# Nanobody variants against a gp53-like tail fiber protein

The target was the putative tail fiber protein gp53-like C-terminal domain-containing protein from Enterobacteriaceae.

Target sequence: MMPVSRYLCIFINVGFGERLLEADGYFELPGGLLLQWGHGSIHASSAIIQFKKSFNVTPFIVLPHKITTDGRYVTSSDYTLTSFSLYGWNGNGTVNNIDSYTYFALGM

Starting nanobody, numbered sequentially along the chain: QVQLQESGGGLVQPGGSLRLSCSASGSDIKYYTMGWYRQALGKQRELVANIFRRGNTNYIDSVKGRFTISRDNAKNMVYLQMNSLKPEDTAVYFCNAQYNDDSRPGTAEPYWGQGTQVTVSS

Predicted complex (target, then binder):
Amino acid sequence: MMPVSRYLCIFINVGFGERLLEADGYFELPGGLLLQWGHGSIHASSAIIQFKKSFNVTPFIVLPHKITTDGRYVTSSDYTLTSFSLYGWNGNGTVNNIDSYTYFALGM
Amino acid sequence: QVQLQESGGGLVQPGGSLRLSCSASGSDIKYYTMGWYRQALGKQRELVANIFRRGNTNYIDSVKGRFTISRDNAKNMVYLQMNSLKPEDTAVYFCNAQYNDDSRPGTAEPYWGQGTQVTVSS
């Protein structure tokens, strides 16, 4: 058993992990967290959006946002290690195209 | 909770076909997104296909048109029909189960089978 090495490894390893700092990218944070983000435009009312890097467990949060000046919005569901589903809506809740969107996701 | 067992791997010539089966126990797969992943020697495990609870599917580009994922919830089985096999499809193939519950995202570890070897060799 190496209890001192265990604690020292925790403190030494508080730095940042692998990263891809681009318009669609990711950043491995201390503690095993993984932050990812992306953007796109989809002329359809639903789509499956791929993460740049696979999570090891289903992500904690996927926050999509529709880029718009009107009341339209998007929602997400069906999170997997590699993807999430995205849906487009009018302000009144009827189906519409996704079009321009961004998202970020947090997990491990 | 969910235990997965793959079968149907083997050695096949290029252009041939194989059908992988995944038998699940411990829970009904109807509540899960099911999938097949593969890992070639010296490479990271990669998605091959998912089949969601509603029956819709997702494939990586390199297998579209050649592979078909399906599920039989009554038998608690998932399948991967692999046609027009190529040497680049050589890998260990893993069955995967992910509980999709929008009320508690990120709280369930994915379940994996032990894997079945597929070798495509001339």
């Amino acid at each position: 058993m190496m209890p001192v090495s265990r604690y020292l490894c925790i403190f030494i390893n508080v730095g940042f992990g692998e990263r891809l700092l681009e318009a669609d990218g990711y950043f491995e944070l201390p503690g095993g967290l993984l932050l990812q983000w992306g953007h796109g435009s989809i002329h359809a009312s639903s789509a499956i959006i791929q993460f740049k890097k696979s999570f090891n467990v289903t992500p904690f949060i996927v926050l999509p946002h529709k880029i718009t000046t009107d009341g339209r919005y998007v929602t997400s569901s069906d999170y997997t290690l590699t993807s999430f589903s995205l849906y487009g809506w009018n302000g009144n809740g009827t189906v519409n195209n996704i079009d321009s969107y961004t998202y970020f996701a947090l997990g491990m | 909770q969910v235990q997965l067992q793959e079968s149907g791997g083997g050695l096949v010539q290029p252009g041939g076909s194989l059908r992988l089966s995944c038998s699940a126990s411990g829970s009904d797969i109807k509540y899960y997104t099911m999938g097949w992943y593969r890992q070639a020697l010296g490479k990271q495990r990669e998605l091959v296909a998912n089949i969601f609870r509603r029956g819709n599917t997702n494939y990586i580009d390199s297998v579209k048109g050649r592979f078909t994922i399906s599920r039989d919830n009554a038998k608690n089985m998932v399948y991967l029909q692999m046609n027009s096999l190529k040497p680049e499809d050589t890998a260990v193939y893993f069955c995967n189960a992910q509980y999709n519950d929008d009320s508690r995202p990120g709280t369930a570890e994915p379940y994996w089978g032990q894997g079945t070897q597929v070798t495509v060799s001339s």

All structures and binding outcomes described here were computational predictions, not measurements.

1. Q98E/D102Y, both in CDR3, was predicted to be helpful and replaced the starting design as the incumbent. Glu98 kept the glutamine's contacts with target Thr80 and Leu81, including a hydrogen bond to the Leu81 backbone. Asp102 had only grazed target Ser77 and Asp78, whereas Tyr102 hydrogen-bonded to Asp78. Replacing a like charge with a donor beside that aspartate may explain the gain, though neither change was tested alone.

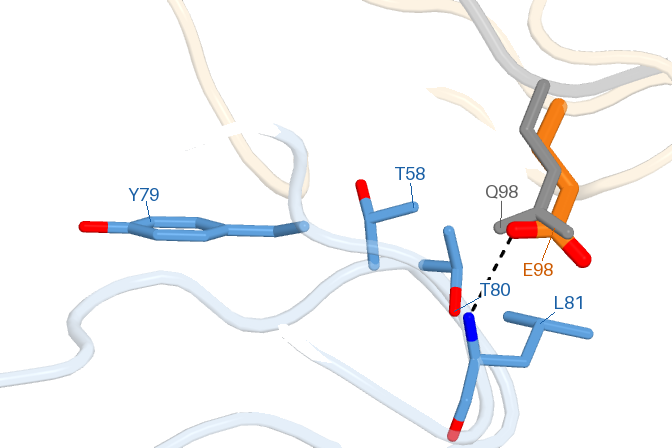
Q98E beside target Thr58, Tyr79, Thr80 and Leu81, with the old side chain gray, the new one orange and target residues blue. In every panel, a dashed line is a polar contact in that particular model; only those that persist from model to model count as bonds in the text.

2. N56R/N96Y was predicted to be very harmful. In the incumbent, CDR2 Asn56 brushed target Asp78 and CDR3 Asn96 brushed target Leu81. The variant could not be placed reliably, so its contacts offered no explanation.

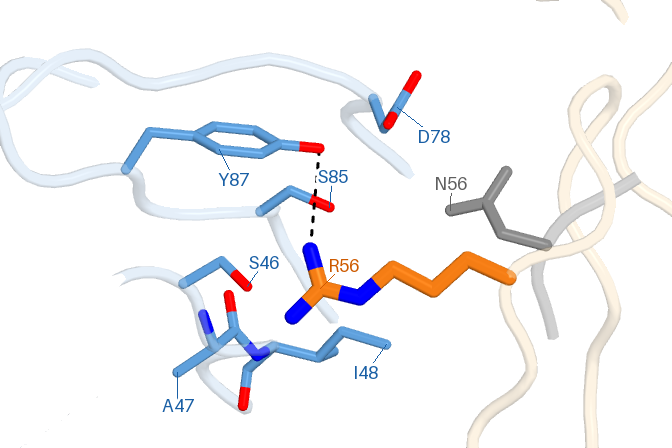
N56R with nearby target residues, including Ile48, Asp78 and Tyr87.

3. The CDR3 pair N96Q/Y99I was predicted to be harmful and was dropped. Like the residues they replaced, Gln96 and Ile99 made marginal contact with target Leu81 and Thr58, respectively. Binder Glu98 even gained a hydrogen bond to Thr58, leaving the decline unexplained.

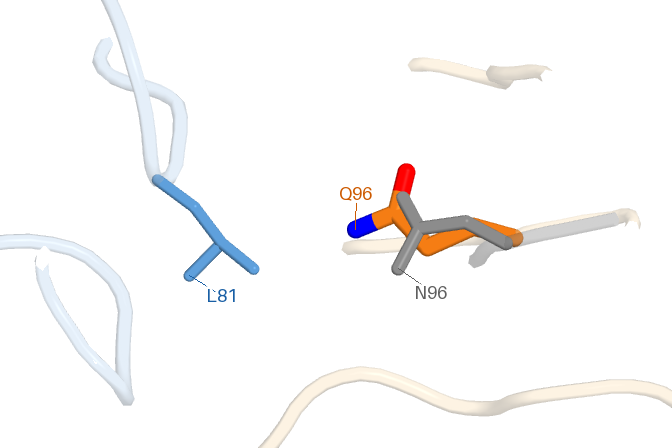
N96Q next to target Leu81.

4. For F52E/Y102L, the predicted effect was severely harmful. CDR2 Phe52 had rested against target Asp78 and Thr80, and Tyr102 had hydrogen-bonded to Asp78. No dependable binding mode emerged. Putting a carboxylate near Asp78 while removing a donor plausibly disfavored this site.

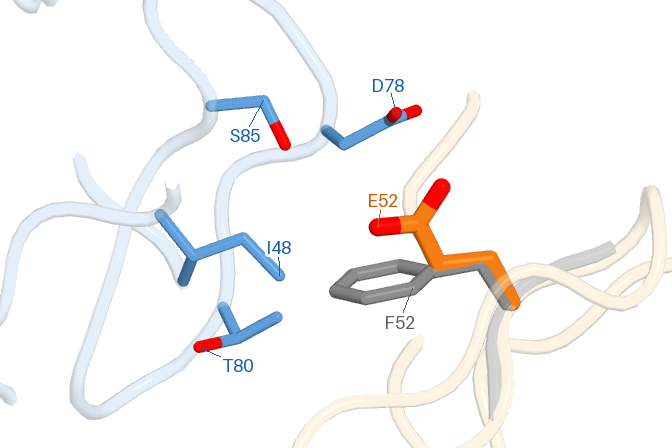
F52E laid onto the earlier design's pose, with target Ile48, Asp78, Thr80 and Ser85.

5. N58G/G106L was predicted to be strongly harmful. CDR2 Asn58 had leaned on target Ile48, and the backbone of CDR3 Gly106 had hydrogen-bonded to target Thr58. The variant's placement was uncertain, perhaps through lost packing, altered loop flexibility or both.

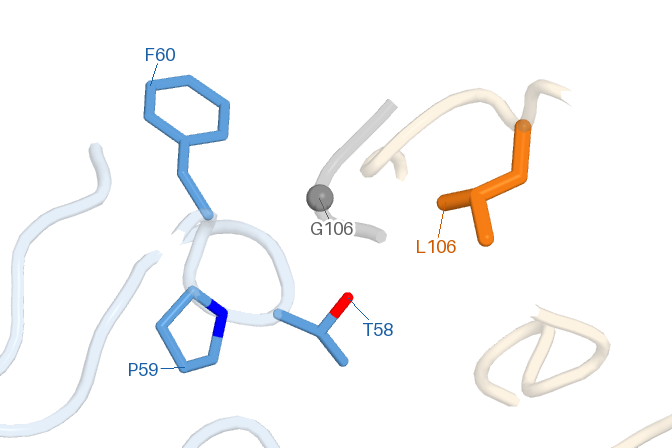
G106L laid onto the earlier design's pose, with target Thr58, Pro59 and Phe60.

6. The prediction for F52L/Y99G was very harmful. The changes removed the CDR2 ring lying against target Asp78 and Thr80 and a CDR3 tyrosine that skimmed target Thr58, and no credible complex resulted. Leucine may have covered that surface poorly, or glycine may have loosened CDR3.

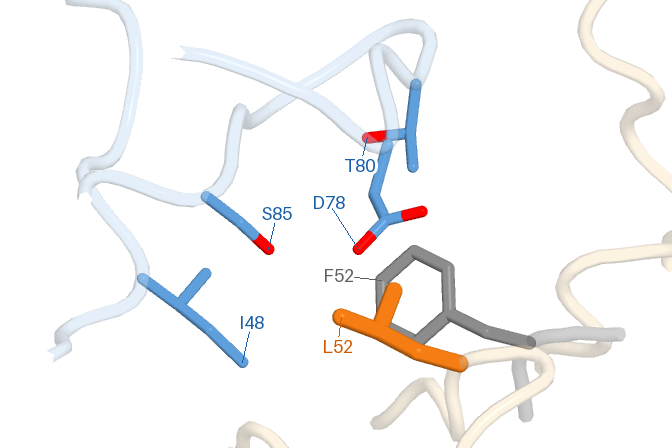
F52L among target Ile48, Asp78, Thr80 and Ser85.

7. P105I/G106Y, in CDR3, was predicted to be helpful and became the incumbent. Pro105 had grazed target Pro59 and Phe60, and Gly106 had hydrogen-bonded to target Thr58, yet neither replacement held a consistent contact. Elsewhere, binder Arg54 and Glu98 gained hydrogen bonds to target Tyr87 and Thr58, respectively. Binder Asn100 settled against target Asp78, while binder Phe52 lost its packing with target Thr80. The benefit therefore seemed indirect, possibly from a reshaped loop.

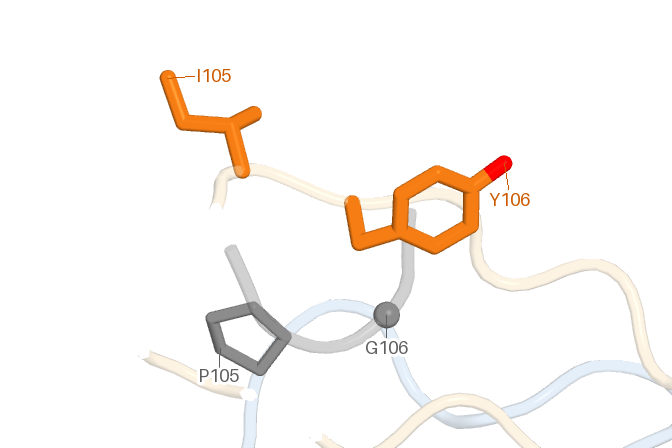
P105I/G106Y with the old binder laid onto the new pose and no target residue close enough to draw.

8. T33Q/A108L was predicted to be highly harmful. CDR1 Thr33 had scarcely reached target Thr80, but CDR3 Ala108 had nestled against target Val57 and Phe60, its backbone hydrogen-bonded to target Thr58. The variant had no reliable placement. So close a backbone approach may leave little room for leucine.

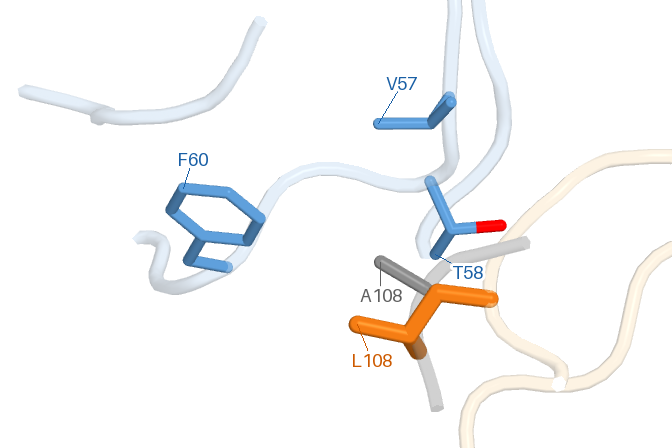
A108L beside target Val57, Thr58 and Phe60.

9. N96K/A108V, both in CDR3, was also predicted to be very harmful, and its binding mode was unresolved. Lysine brought a charge where Asn96 had brushed the hydrophobic target Leu81. Valine added branching where Ala108 had fitted against target Val57, Thr58 and Phe60. Either could have been responsible.

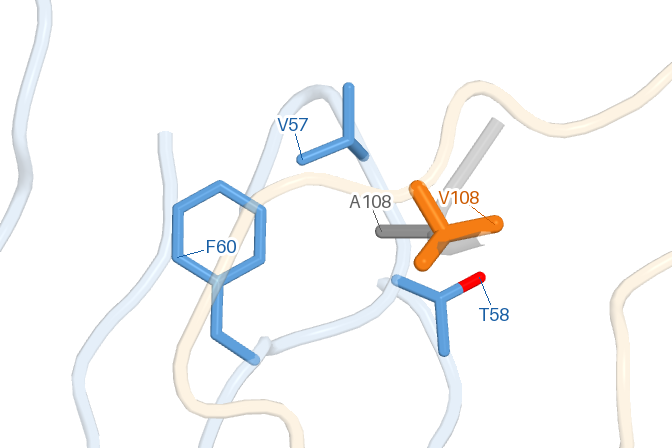
A108V laid onto the earlier design's pose, with target Val57, Thr58 and Phe60.

10. T33I/N96L was predicted to be helpful and was carried forward as the incumbent. Two marginal contacts became real packing: CDR1 Ile33 against target Asp78 and Thr80, and CDR3 Leu96 against target Leu81. Binder Phe52 regained Thr80, binder Arg53 formed a salt bridge with Asp78, and binder Asn100 engaged target Tyr79. The aliphatic side chains probably filled space that the polar ones had left open, although their contributions were not separated.

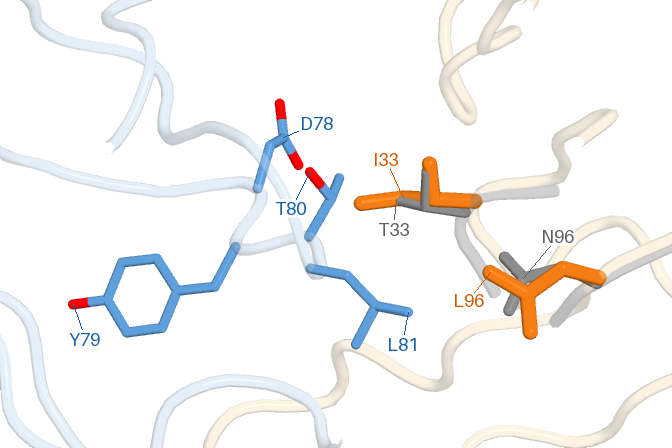
T33I/N96L with target Asp78, Tyr79, Thr80 and Leu81.

11. In CDR3, Y106W/E109L was predicted to be harmful and was not kept. Leu109 pressed against target Val57, which Glu109 had only skimmed, while Trp106 lost the tyrosine's faint contact with target Phe60. Binder Glu98 lost its hydrogen bond to target Thr58 and its packing with target Leu81, and binder Asn100 no longer rested on target Asp78. Those losses apparently outweighed the new hydrophobic contact.

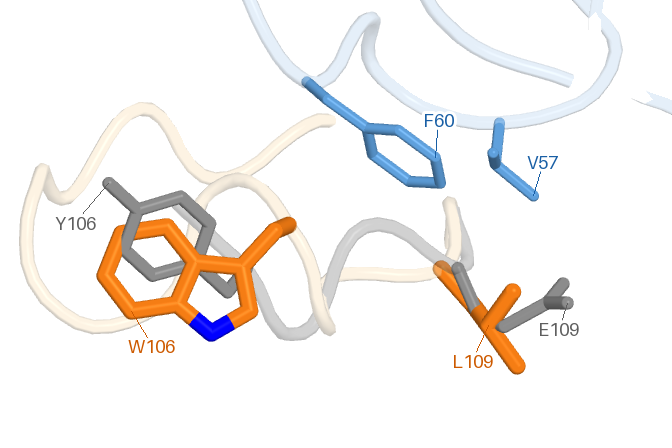
Y106W/E109L near target Val57 and Phe60.

12. N50R/Y102W came out as severely harmful in the prediction, with no trustworthy complex. CDR2 Asn50 had lightly met target Thr80, Thr82 and Ser83, while CDR3 Tyr102 by then had no lasting target contact. A long, charged arginine may have crowded the interface, though an effect of tryptophan on the loop was also possible.

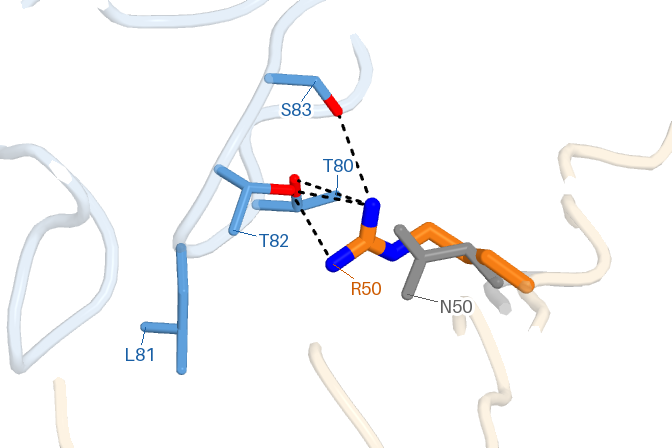
N50R facing target Thr80, Leu81, Thr82 and Ser83.

13. The CDR2 pair F52L/R53H was predicted to be very harmful. Phe52 had covered target Ile48, Asp78 and Thr80, and Arg53 had paired with the Asp78 charge. The variant could not be positioned with confidence. Histidine, shorter and mostly neutral, would be expected to forfeit the salt bridge, and leucine again may have been a poor substitute for the ring.

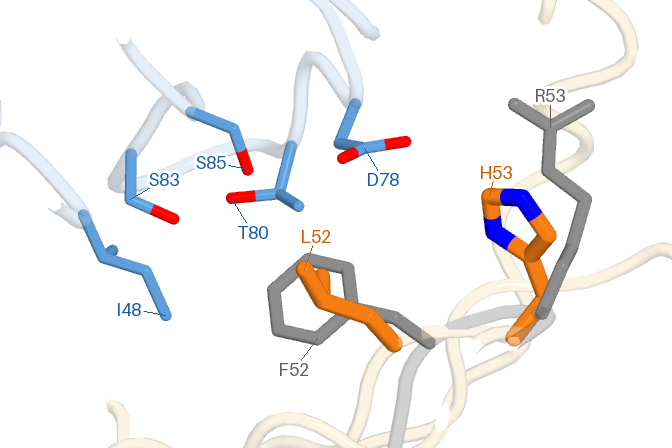
F52L/R53H with target residues including Ile48, Asp78 and Thr80.

14. For L96F/E109D, in CDR3, the predicted result was strongly harmful. Leu96 had sat against target Leu81, and Glu109 had grazed target Val57; the variant found no convincing binding mode. Together with the earlier tyrosine variant, this suggested that position 96 lacked room for a ring, although both variants carried a second change.

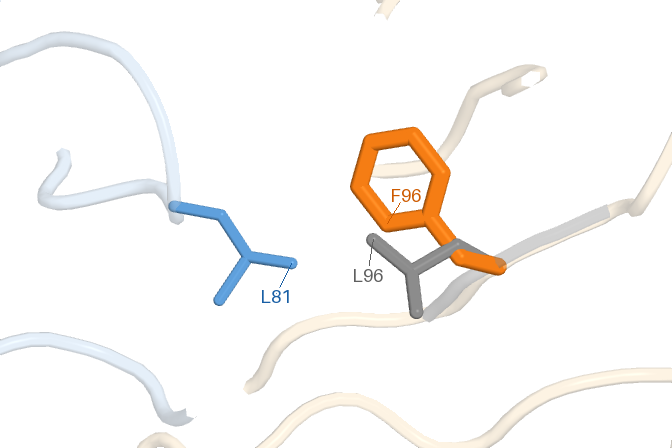
L96F laid onto the earlier design's pose, next to target Leu81.

15. E98N/Y102N, in CDR3, was predicted to be highly harmful. Glu98 had hydrogen-bonded to target Thr58 and the Leu81 backbone while lying along Thr80 and Leu81. Asn98 made only glancing contacts there, probably because it was too short. Asn102 brushed target Asp78, but binder Arg53 lost its salt bridge and binder Asn100 its packing with target Tyr79.

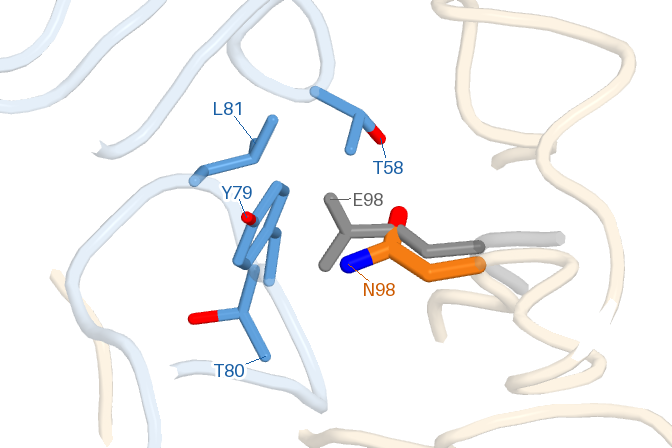
E98N among target Thr58, Tyr79, Thr80 and Leu81.

16. The prediction for R53Y/Y102E was very harmful. In CDR2, Tyr53 replaced the salt bridge to target Asp78 with a hydrogen bond, while Glu102, like Tyr102, held no stable contact. Framework Tyr37 gained packing with target Thr82, but binder Glu98 lost its bond to target Thr58, and binder Ala108 its packing with target Val57 and Phe60. Making the binder more negative near Asp78 may have shifted its seating.

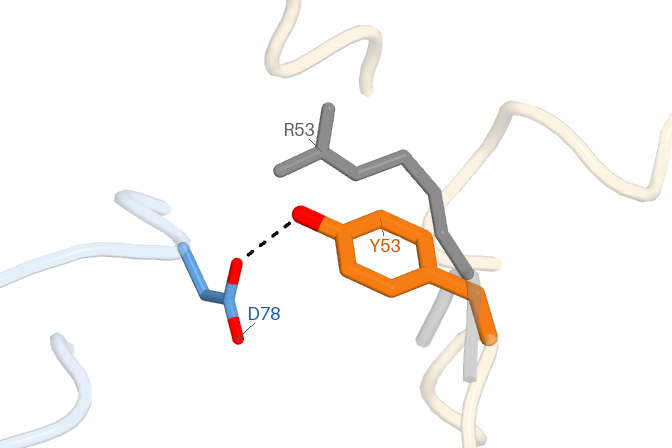
R53Y beside target Asp78.

17. E98F/I105M, in CDR3, was predicted to be severely harmful. Phe98 still lay against target Thr80 and Leu81 but lacked the glutamate's hydrogen bonds, and position 105 remained without a persistent contact. Binder Ala108, Pro110 and Trp112 lost their packing with target Phe60, Val57 and Leu81, respectively. Polar anchoring at position 98 thus seemed to help seat the surrounding residues.

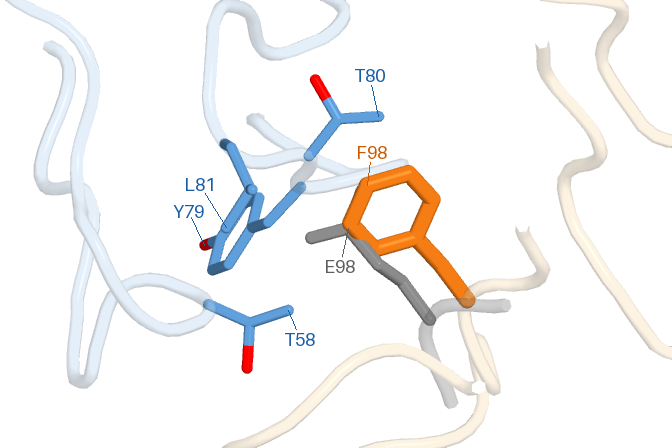
E98F among target Thr58, Tyr79, Thr80 and Leu81.

The best design overall was variant 10, carrying T33I/N96L/Q98E/D102Y/P105I/G106Y. It was predicted to be far better than the start, with moderate confidence in its modelled interface.

Final sequence: QVQLQESGGGLVQPGGSLRLSCSASGSDIKYYIMGWYRQALGKQRELVANIFRRGNTNYIDSVKGRFTISRDNAKNMVYLQMNSLKPEDTAVYFCLAEYNDYSRIYTAEPYWGQGTQVTVSS

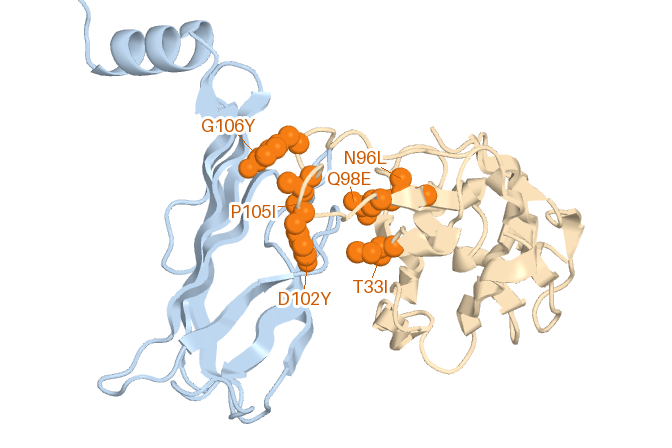
The whole final complex, with the target pale blue, the binder pale orange and side chains that differ from the start as orange spheres.

The predictions favored a binder that covered target Asp78 through Leu81 and reached across to Val57, Thr58 and Phe60. Around target Ile48, Asp78 and Thr80, they favored aliphatic Ile33, aromatic Phe52 and positively charged Arg53 on the binder, supported by Asn58 and Asn100. Target Leu81 suited a medium aliphatic residue, binder Leu96, alongside framework Tyr37 and Trp112. Binder position 98 appeared to need a polar side chain long enough to bridge target Thr58 and the Leu81 backbone, and position 108 a small one that let its backbone pair with Thr58. Binder Tyr102, Ile105 and Tyr106 were retained despite little direct contact.

The predictions disfavored variants with more bulk at binder position 108, a ring or charge at 96, a short or nonpolar residue at 98, or a replacement for Phe52, Arg53 or Tyr102. Because every variant carried two changes, these preferences at single positions remained inferences.